User: The target is a death domain-containing protein from Geodia barretti.

Target sequence: MFELWFTDESSVESSTAATSIPSASDAPLPAPPTPETKPLGIKDLFSVCSELVGVAHKWKKVGLALRLDPDLLDRIEAKKNDVEDNLSDTLKEWLKKSYDTESFGDPSWKLLVDAVAHRAGGKDRALAMEIAAKYDVPPPQ

Starting nanobody, numbered sequentially along the chain: QLQLVESGGGLVQAGGSMRLSCAASRNITKLIMGWHRQAPGKQRELVAKIFNKYEEYADSVKGRFTISRDNTKNTVYLQMNSLKVEDTAVYYCAAEDRITGEDYWGQGTQVTVSS

Predicted structure:
Amino acid sequence: MFELWFTDESSVESSTAATSIPSASDAPLPAPPTPETKPLGIKDLFSVCSELVGVAHKWKKVGLALRLDPDLLDRIEAKKNDVEDNLSDTLKEWLKKSYDTESFGDPSWKLLVDAVAHRAGGKDRALAMEIAAKYDVPPPQ
Amino acid sequence: QLQLVESGGGLVQAGGSMRLSCAASRNITKLIMGWHRQAPGKQRELVAKIFNKYEEYADSVKGRFTISRDNTKNTVYLQMNSLKVEDTAVYYCAAEDRITGEDYWGQGTQVTVSS
Repeated sequence: MFELWFTDESSVESSTAATSIPSASDAPLPAPPTPETKPLGIKDLFSVCSELVGVAHKWKKVGLALRLDPDLLDRIEAKKNDVEDNLSDTLKEWLKKSYDTESFGDPSWKLLVDAVAHRAGGKDRALAMEIAAKYDVPPPQ
Repeated sequence: QLQLVESGGGLVQAGGSMRLSCAASRNITKLIMGWHRQAPGKQRELVAKIFNKYEEYADSVKGRFTISRDNTKNTVYLQMNSLKVEDTAVYYCAAEDRITGEDYWGQGTQVTVSS
């Protein structure tokens, strides 16, 4: 017998529908941000460098696609370090927001994915797709 | 499968130094290698990790601890200088495969810093 089907309770119907509701009506709470939607910062340097090691040889183009100052990138190049060191220095400056964040947004996995895929940047769509899937952000266009 | 075996732990006076070693049963070049620690009654925390030339350290150990590795020996090291009583913990070697997401852990080695 019971069932009510519904009710319960709670019960639910005489007043109800109310409690069970789907959240449709007033999604009462926005979803909390996931780690991939939070802005990245200096604590993320290891992670961003590790994901981009496959395009370290394109560190300067990646930095340009991330909108860093070309003079800054020229100074990094002038240190005569290897490409992995240059990538780390470049991504450190990006995470420090050494670019116009008001126009382009705070550091994020999405910005990084777009720079890796960018034709004048990393030009590595396959790597960008892999990173986008791993961190649950939109794929590059 | 990967096995990790730590060594080098023990008792040391505050202000002293100690080096931990972690021997891996196979090549570690493509793995993120690291050290974690767990003090009594606390959660396990990252101490340091290394991948290629990239290193990361917990704020509490920066400037005092250095992670390094020797790929020809499949071994990772943690050099611990200027040790403090609060560094007392069981230290675990860890490896992470970036591709599969799989984690590997050693059995741990005790480090005790006495005042």

Structures and binding changes are computed, not measured, and reflect a model's view of each variant's interface.

What does R to Y at position 98 of the binder do?

Model: R98, in CDR3, rests against the target's S50 and forms a salt bridge with its E51. Predicted affinity decreases, so the starting design remains the parent. The mutant cannot be placed reliably, perhaps because tyrosine has no charge to pair with E51.

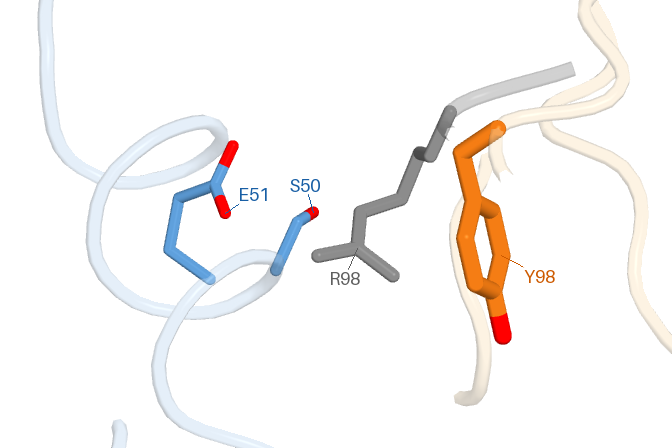
R to Y at position 98 on the parent's pose, with the old side chain gray, the new one orange and target S50 and E51 blue. These views use one predicted model apiece and draw its polar contacts as dashes; the discussion ignores those that don't recur across predictions.

User: What about F to V at position 51 with K to N at position 53?

Model: Both lie in CDR2, where F51 touches target F46, S50 and V53, and K53 makes salt bridges with target D82 and D85. This pair is expected to reduce affinity sharply. No dependable binding mode emerges. Lost hydrophobic bulk, lost charge or both could be responsible.

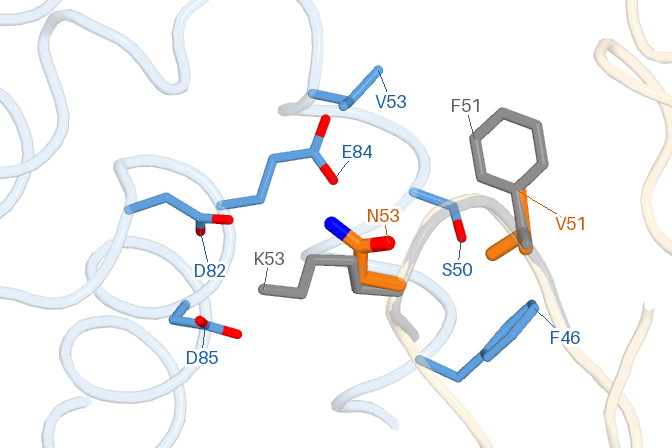
F to V at position 51 and K to N at position 53, overlaid near target F46, V53, D82 and D85.

User: And F to Y at position 51 with K to R at position 53?

Model: The parent again has F51 on the target's F46 patch and K53 between its two aspartates. The mutant is predicted to bind far worse. Its placement is uncertain, but keeping a ring and a positive charge is apparently not enough.

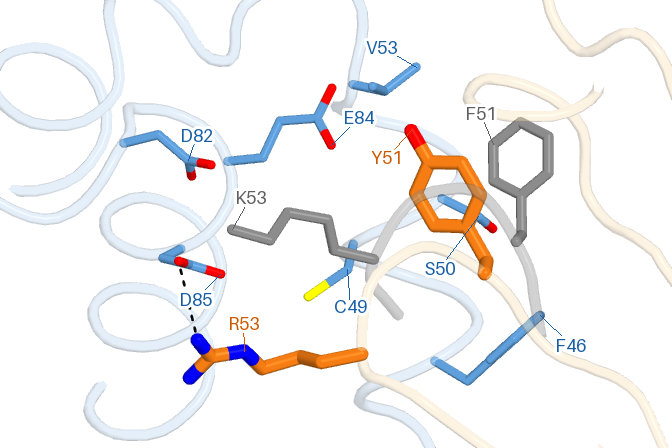
F to Y at position 51 and K to R at position 53, near target F46, V53, D82 and D85.

User: Suppose I to F at position 32 accompanies K to R at position 53?

Model: I32, in CDR1, leans on target F46, while K53 pairs with target D82 and D85. Predicted affinity falls steeply, leaving no trustworthy pose. Phenylalanine may crowd F46 or arginine may fit poorly, but neither replacement is tested alone.

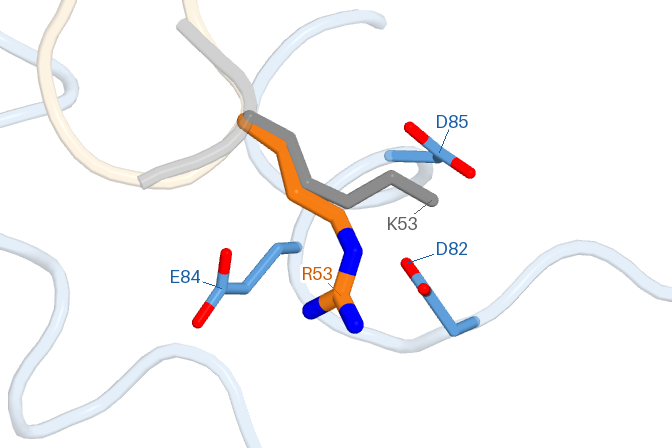
K to R at position 53, overlaid near target D82, E84 and D85.

User: What does I to V at position 50 do?

Model: I50, in CDR2, only grazes target F46. Predicted affinity is essentially unchanged, and the parent stays. Valine grazes the same ring, so the missing methyl group probably contributes little.

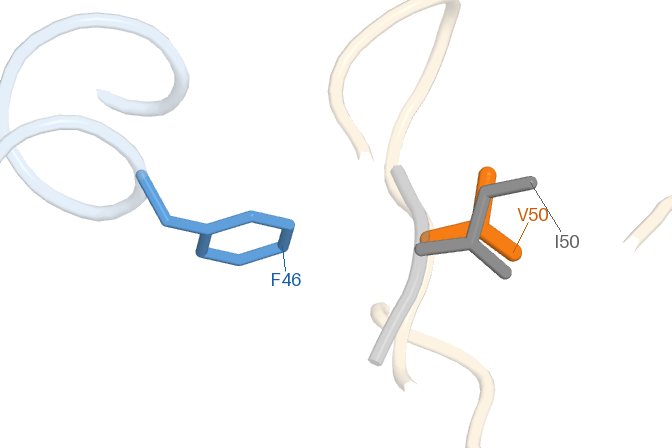
I to V at position 50, beside target F46.

User: How about Y to I at position 54?

Model: Y54, in CDR2, nestles among target F46, C49, V53, E84 and S88, and hydrogen bonds to the E84 backbone. The replacement is expected to reduce affinity. The new contacts are uncertain, though a shorter, branched side chain probably cannot fill the ring's space.

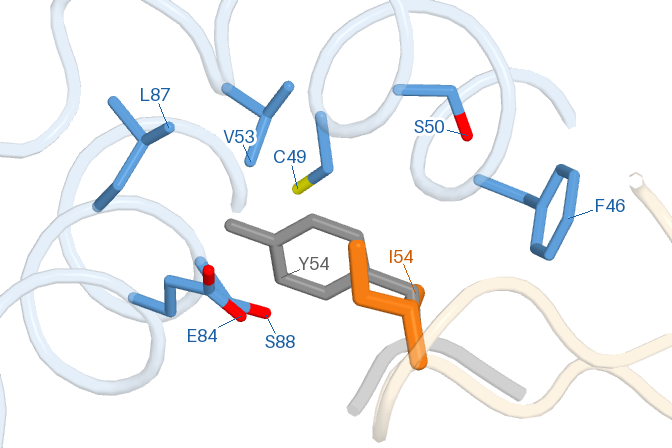
Y to I at position 54, overlaid near target F46, C49, V53, E84 and S88.

User: And R to T at position 98?

Model: R98 lies against target S50 and pairs with E51. Predicted affinity decreases greatly, and the mutant finds no convincing position. Threonine is short and neutral, so it likely gives up both reach and charge attraction.

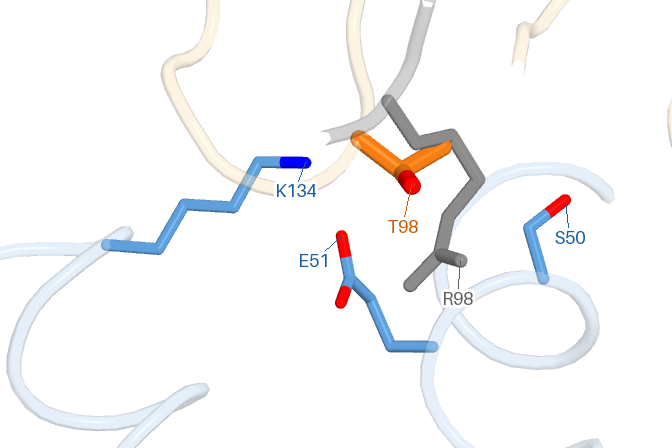
R to T at position 98, near target S50, E51 and K134.

User: What happens with D to T at position 103?

Model: D103, in CDR3, makes no consistent contact with the target. Predicted affinity increases, and this mutant becomes the parent. T103 has no lasting contact either, so contacts do not explain the gain. An indirect effect on loop shape or charge is possible.

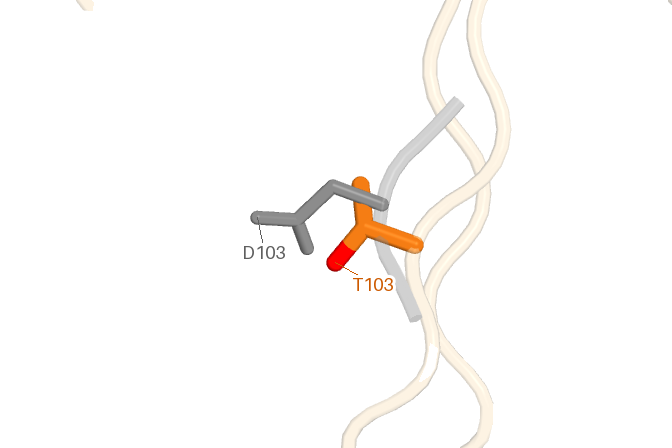
D to T at position 103, with no target residue close enough to draw.

User: On this parent, what does R to Y at position 98 do?

Model: Here R98 touches target S50, pairs with E51 and also hydrogen bonds through its backbone to target K134. The mutant is predicted to bind far worse. Its pose is unresolved, again suggesting that a neutral ring cannot stand in for arginine.

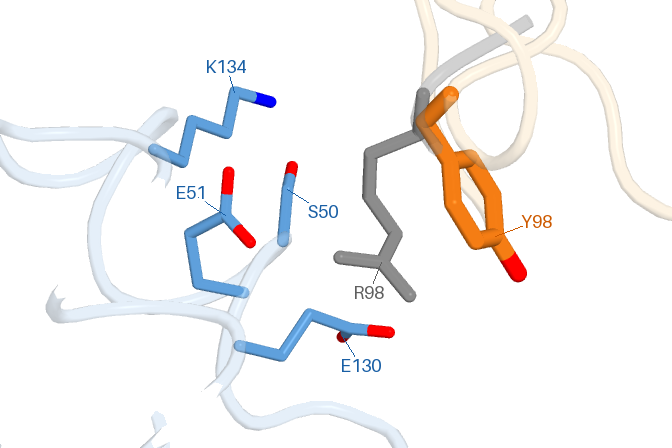
R to Y at position 98, overlaid near target S50, E51, E130 and K134.

User: What about E to M at position 55?

Model: E55, in CDR2, just brushes target F46. Predicted binding stays about level, so the parent is kept. The pose shifts, yet methionine still only skims F46 and probably adds little packing.

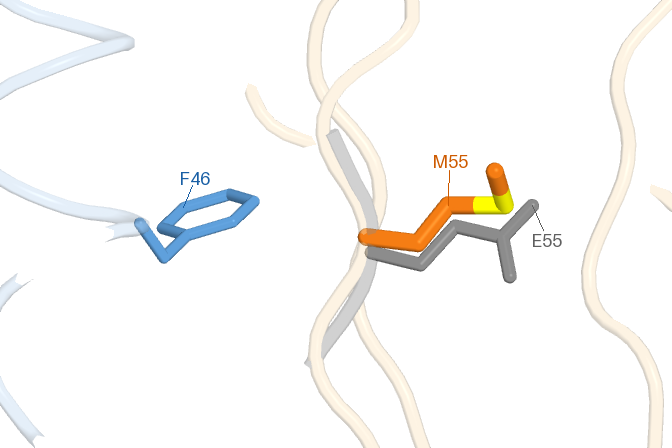
E to M at position 55, beside target F46.

User: And F to L at position 51 with E to I at position 55?

Model: F51 sits against target F46, S50 and V53, while E55 is at the fringe of F46. Together the replacements are expected to enhance affinity, and both are carried forward. L51 and I55 keep the same contacts as their predecessors. Leucine may fit the patch more comfortably, or isoleucine may steady the strand, but the credit cannot be divided.

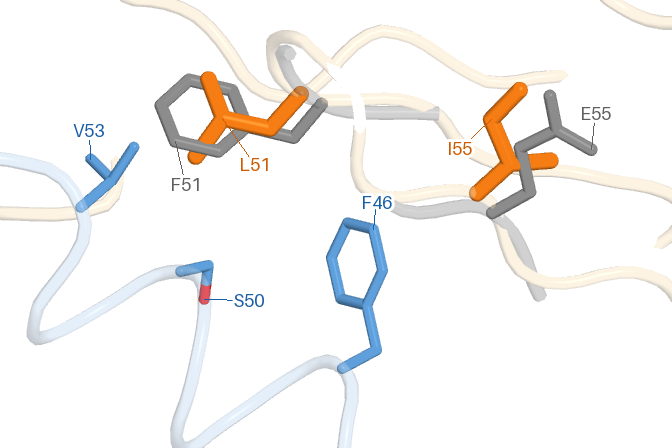
F to L at position 51 and E to I at position 55, near target F46, S50 and V53.

User: What does N to H at position 52 do?

Model: N52, in CDR2, touches target E84 and hydrogen bonds to it. Predicted affinity hardly moves, and asparagine stays. Histidine preserves both interactions, which may be what matters, and also reaches target V53 without evident benefit.

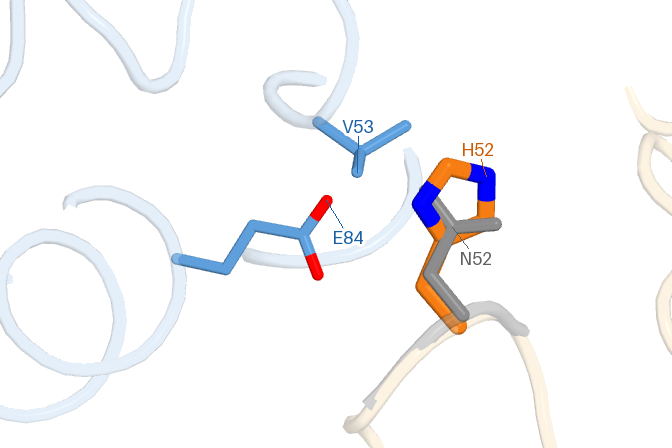
N to H at position 52, near target V53 and E84.

User: How about I to L at position 55 with E to D at position 56?

Model: I55 skims target F46, and its CDR2 neighbour E56 presses against that ring. The mutant is predicted to bind about equally well and is not adopted. L55 and D56 reproduce those contacts, suggesting some tolerance for similar side chains here.

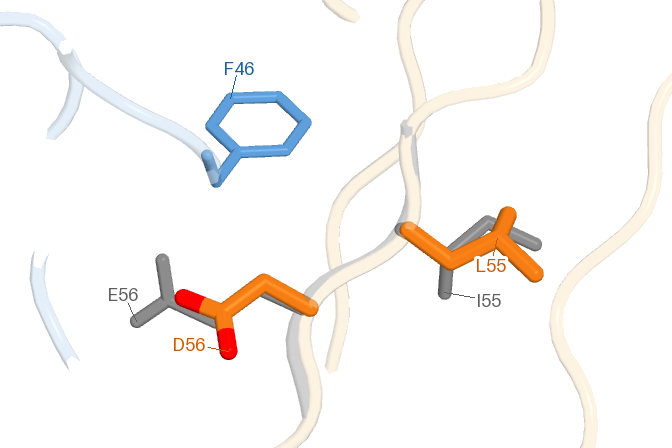
I to L at position 55 and E to D at position 56 beside target F46, with the parent overlaid on the new pose.

User: What about Y to T at position 54 with R to S at position 98?

Model: Y54 occupies the pocket between target F46 and E84. In this parent's model, R98 shows only its backbone hydrogen bond to target K134. A large decrease in affinity is predicted, with no reliable arrangement of the complex. Shrinking both side chains plausibly weakens two separate anchors.

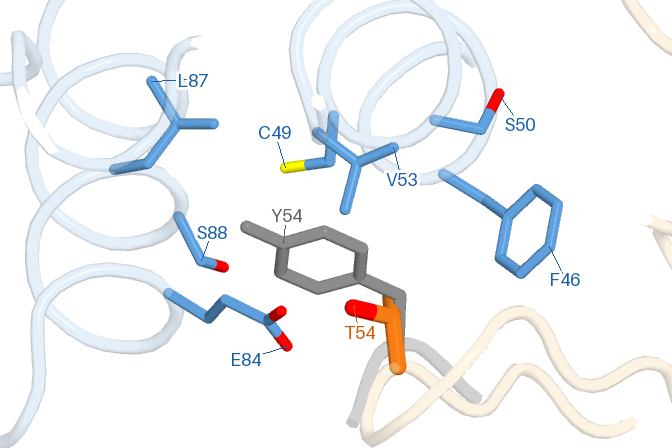
Y to T at position 54, overlaid near target F46, C49, V53, E84 and S88.

User: And R to S at position 98 alone?

Model: R98 starts with that same backbone bond to target K134. Predicted affinity decreases, though by less than for the pair, which implies that threonine at 54 does harm of its own. S98 scarcely reaches K134. Serine has the same backbone groups, so arginine's side chain may help hold the loop in place.

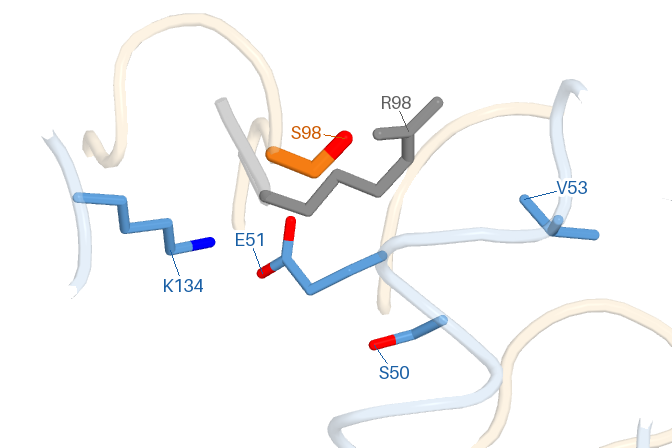
R to S at position 98, near target S50, E51, V53 and K134.

User: What does Y to F at position 54 do?

Model: Y54 contacts target F46, C49, V53, E84 and S88, with a hydrogen bond to the E84 backbone. The mutant is predicted to bind better and becomes the parent. F54 keeps those neighbours without the hydrogen bond. The ring appears to be what counts, and the hydroxyl may cost more to bury than its bond repays.

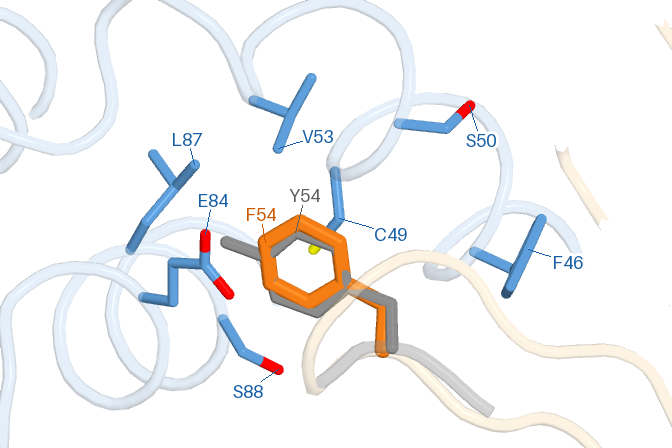
Y to F at position 54, among target F46, C49, V53, E84 and S88.

User: How about F to W at position 54 with R to N at position 98?

Model: F54 fills the pocket. R98 now lies against target S50 and E51, with a salt bridge to E51, a hydrogen bond to the S50 backbone and its own backbone bond to K134. The pair is expected to reduce affinity greatly. W54 additionally touches target S50 and L87, but N98 only grazes S50 and K134, and binder K53 loses its backbone hydrogen bond to target E84. Losing arginine is a likely cause, while tryptophan's own effect cannot be separated.

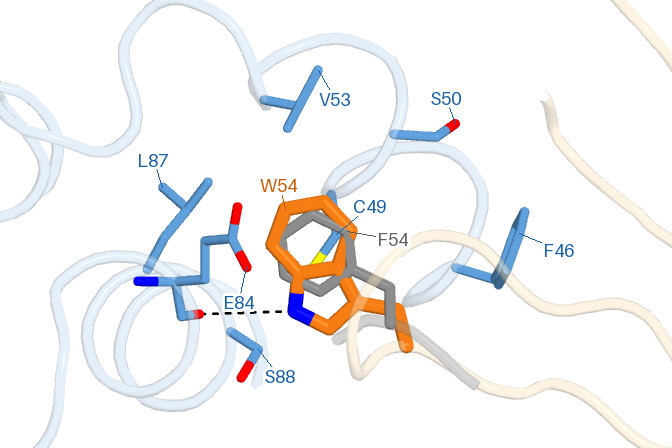
F to W at position 54, among target F46, C49, S50, V53, E84 and L87.

User: And F to D at position 54?

Model: F54 is surrounded by target F46, C49, V53, E84 and S88. Predicted affinity drops sharply. D54 trades that packing for a hydrogen bond to S88, and the binder shifts. Its L51 gains target C49 and its K53 pairs with target D89, but the K53 salt bridge to D82 disappears, as do the hydrogen bonds from N52 and K53 to E84. A small, charged group probably suits this largely hydrophobic pocket poorly, especially beside the acidic E84.

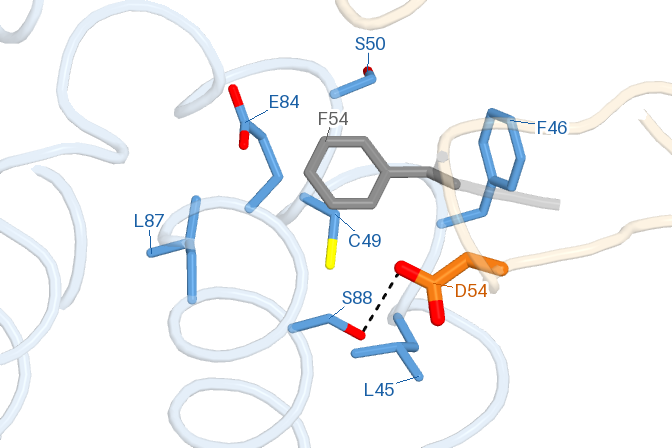
F to D at position 54, near target F46, C49, E84 and S88.

User: Which design is best overall?

Model: It combines F to L at position 51, Y to F at position 54, E to I at position 55 and D to T at position 103. It is predicted to bind far better than the start, and its interface is modelled with confidence.

Its sequence: QLQLVESGGGLVQAGGSMRLSCAASRNITKLIMGWHRQAPGKQRELVAKILNKFIEYADSVKGRFTISRDNTKNTVYLQMNSLKVEDTAVYYCAAEDRITGETYWGQGTQVTVSS

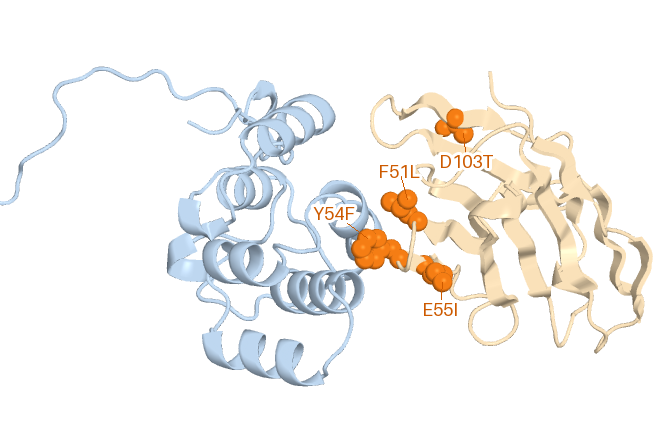
The whole final complex, with the target pale blue, the binder pale orange and side chains that differ from the start as orange spheres.

User: What does this target want from a binder?

Model: The predictions favor hydrophobic cover for target F46, C49 and V53, from phenylalanine at binder position 54 and leucine at 51, with binder I32, K49 and E56 also against F46. Around that core they favor polar partners for the target's acids: asparagine or histidine at 52 for E84, lysine at 53 for D82 and D85, and arginine at 98 for E51. Threonine at 103 is preferred to aspartate despite making no steady contact. The case for L51, I55 and K53 rests on paired replacements, and positions 50, 55 and 56 appear fairly tolerant.

The predictions argue against putting a smaller, nonaromatic or acidic side chain at 54, and against trading arginine at 98 for a neutral residue. Every mutant that replaces K53 is also predicted to bind far worse, so that lysine is safest kept.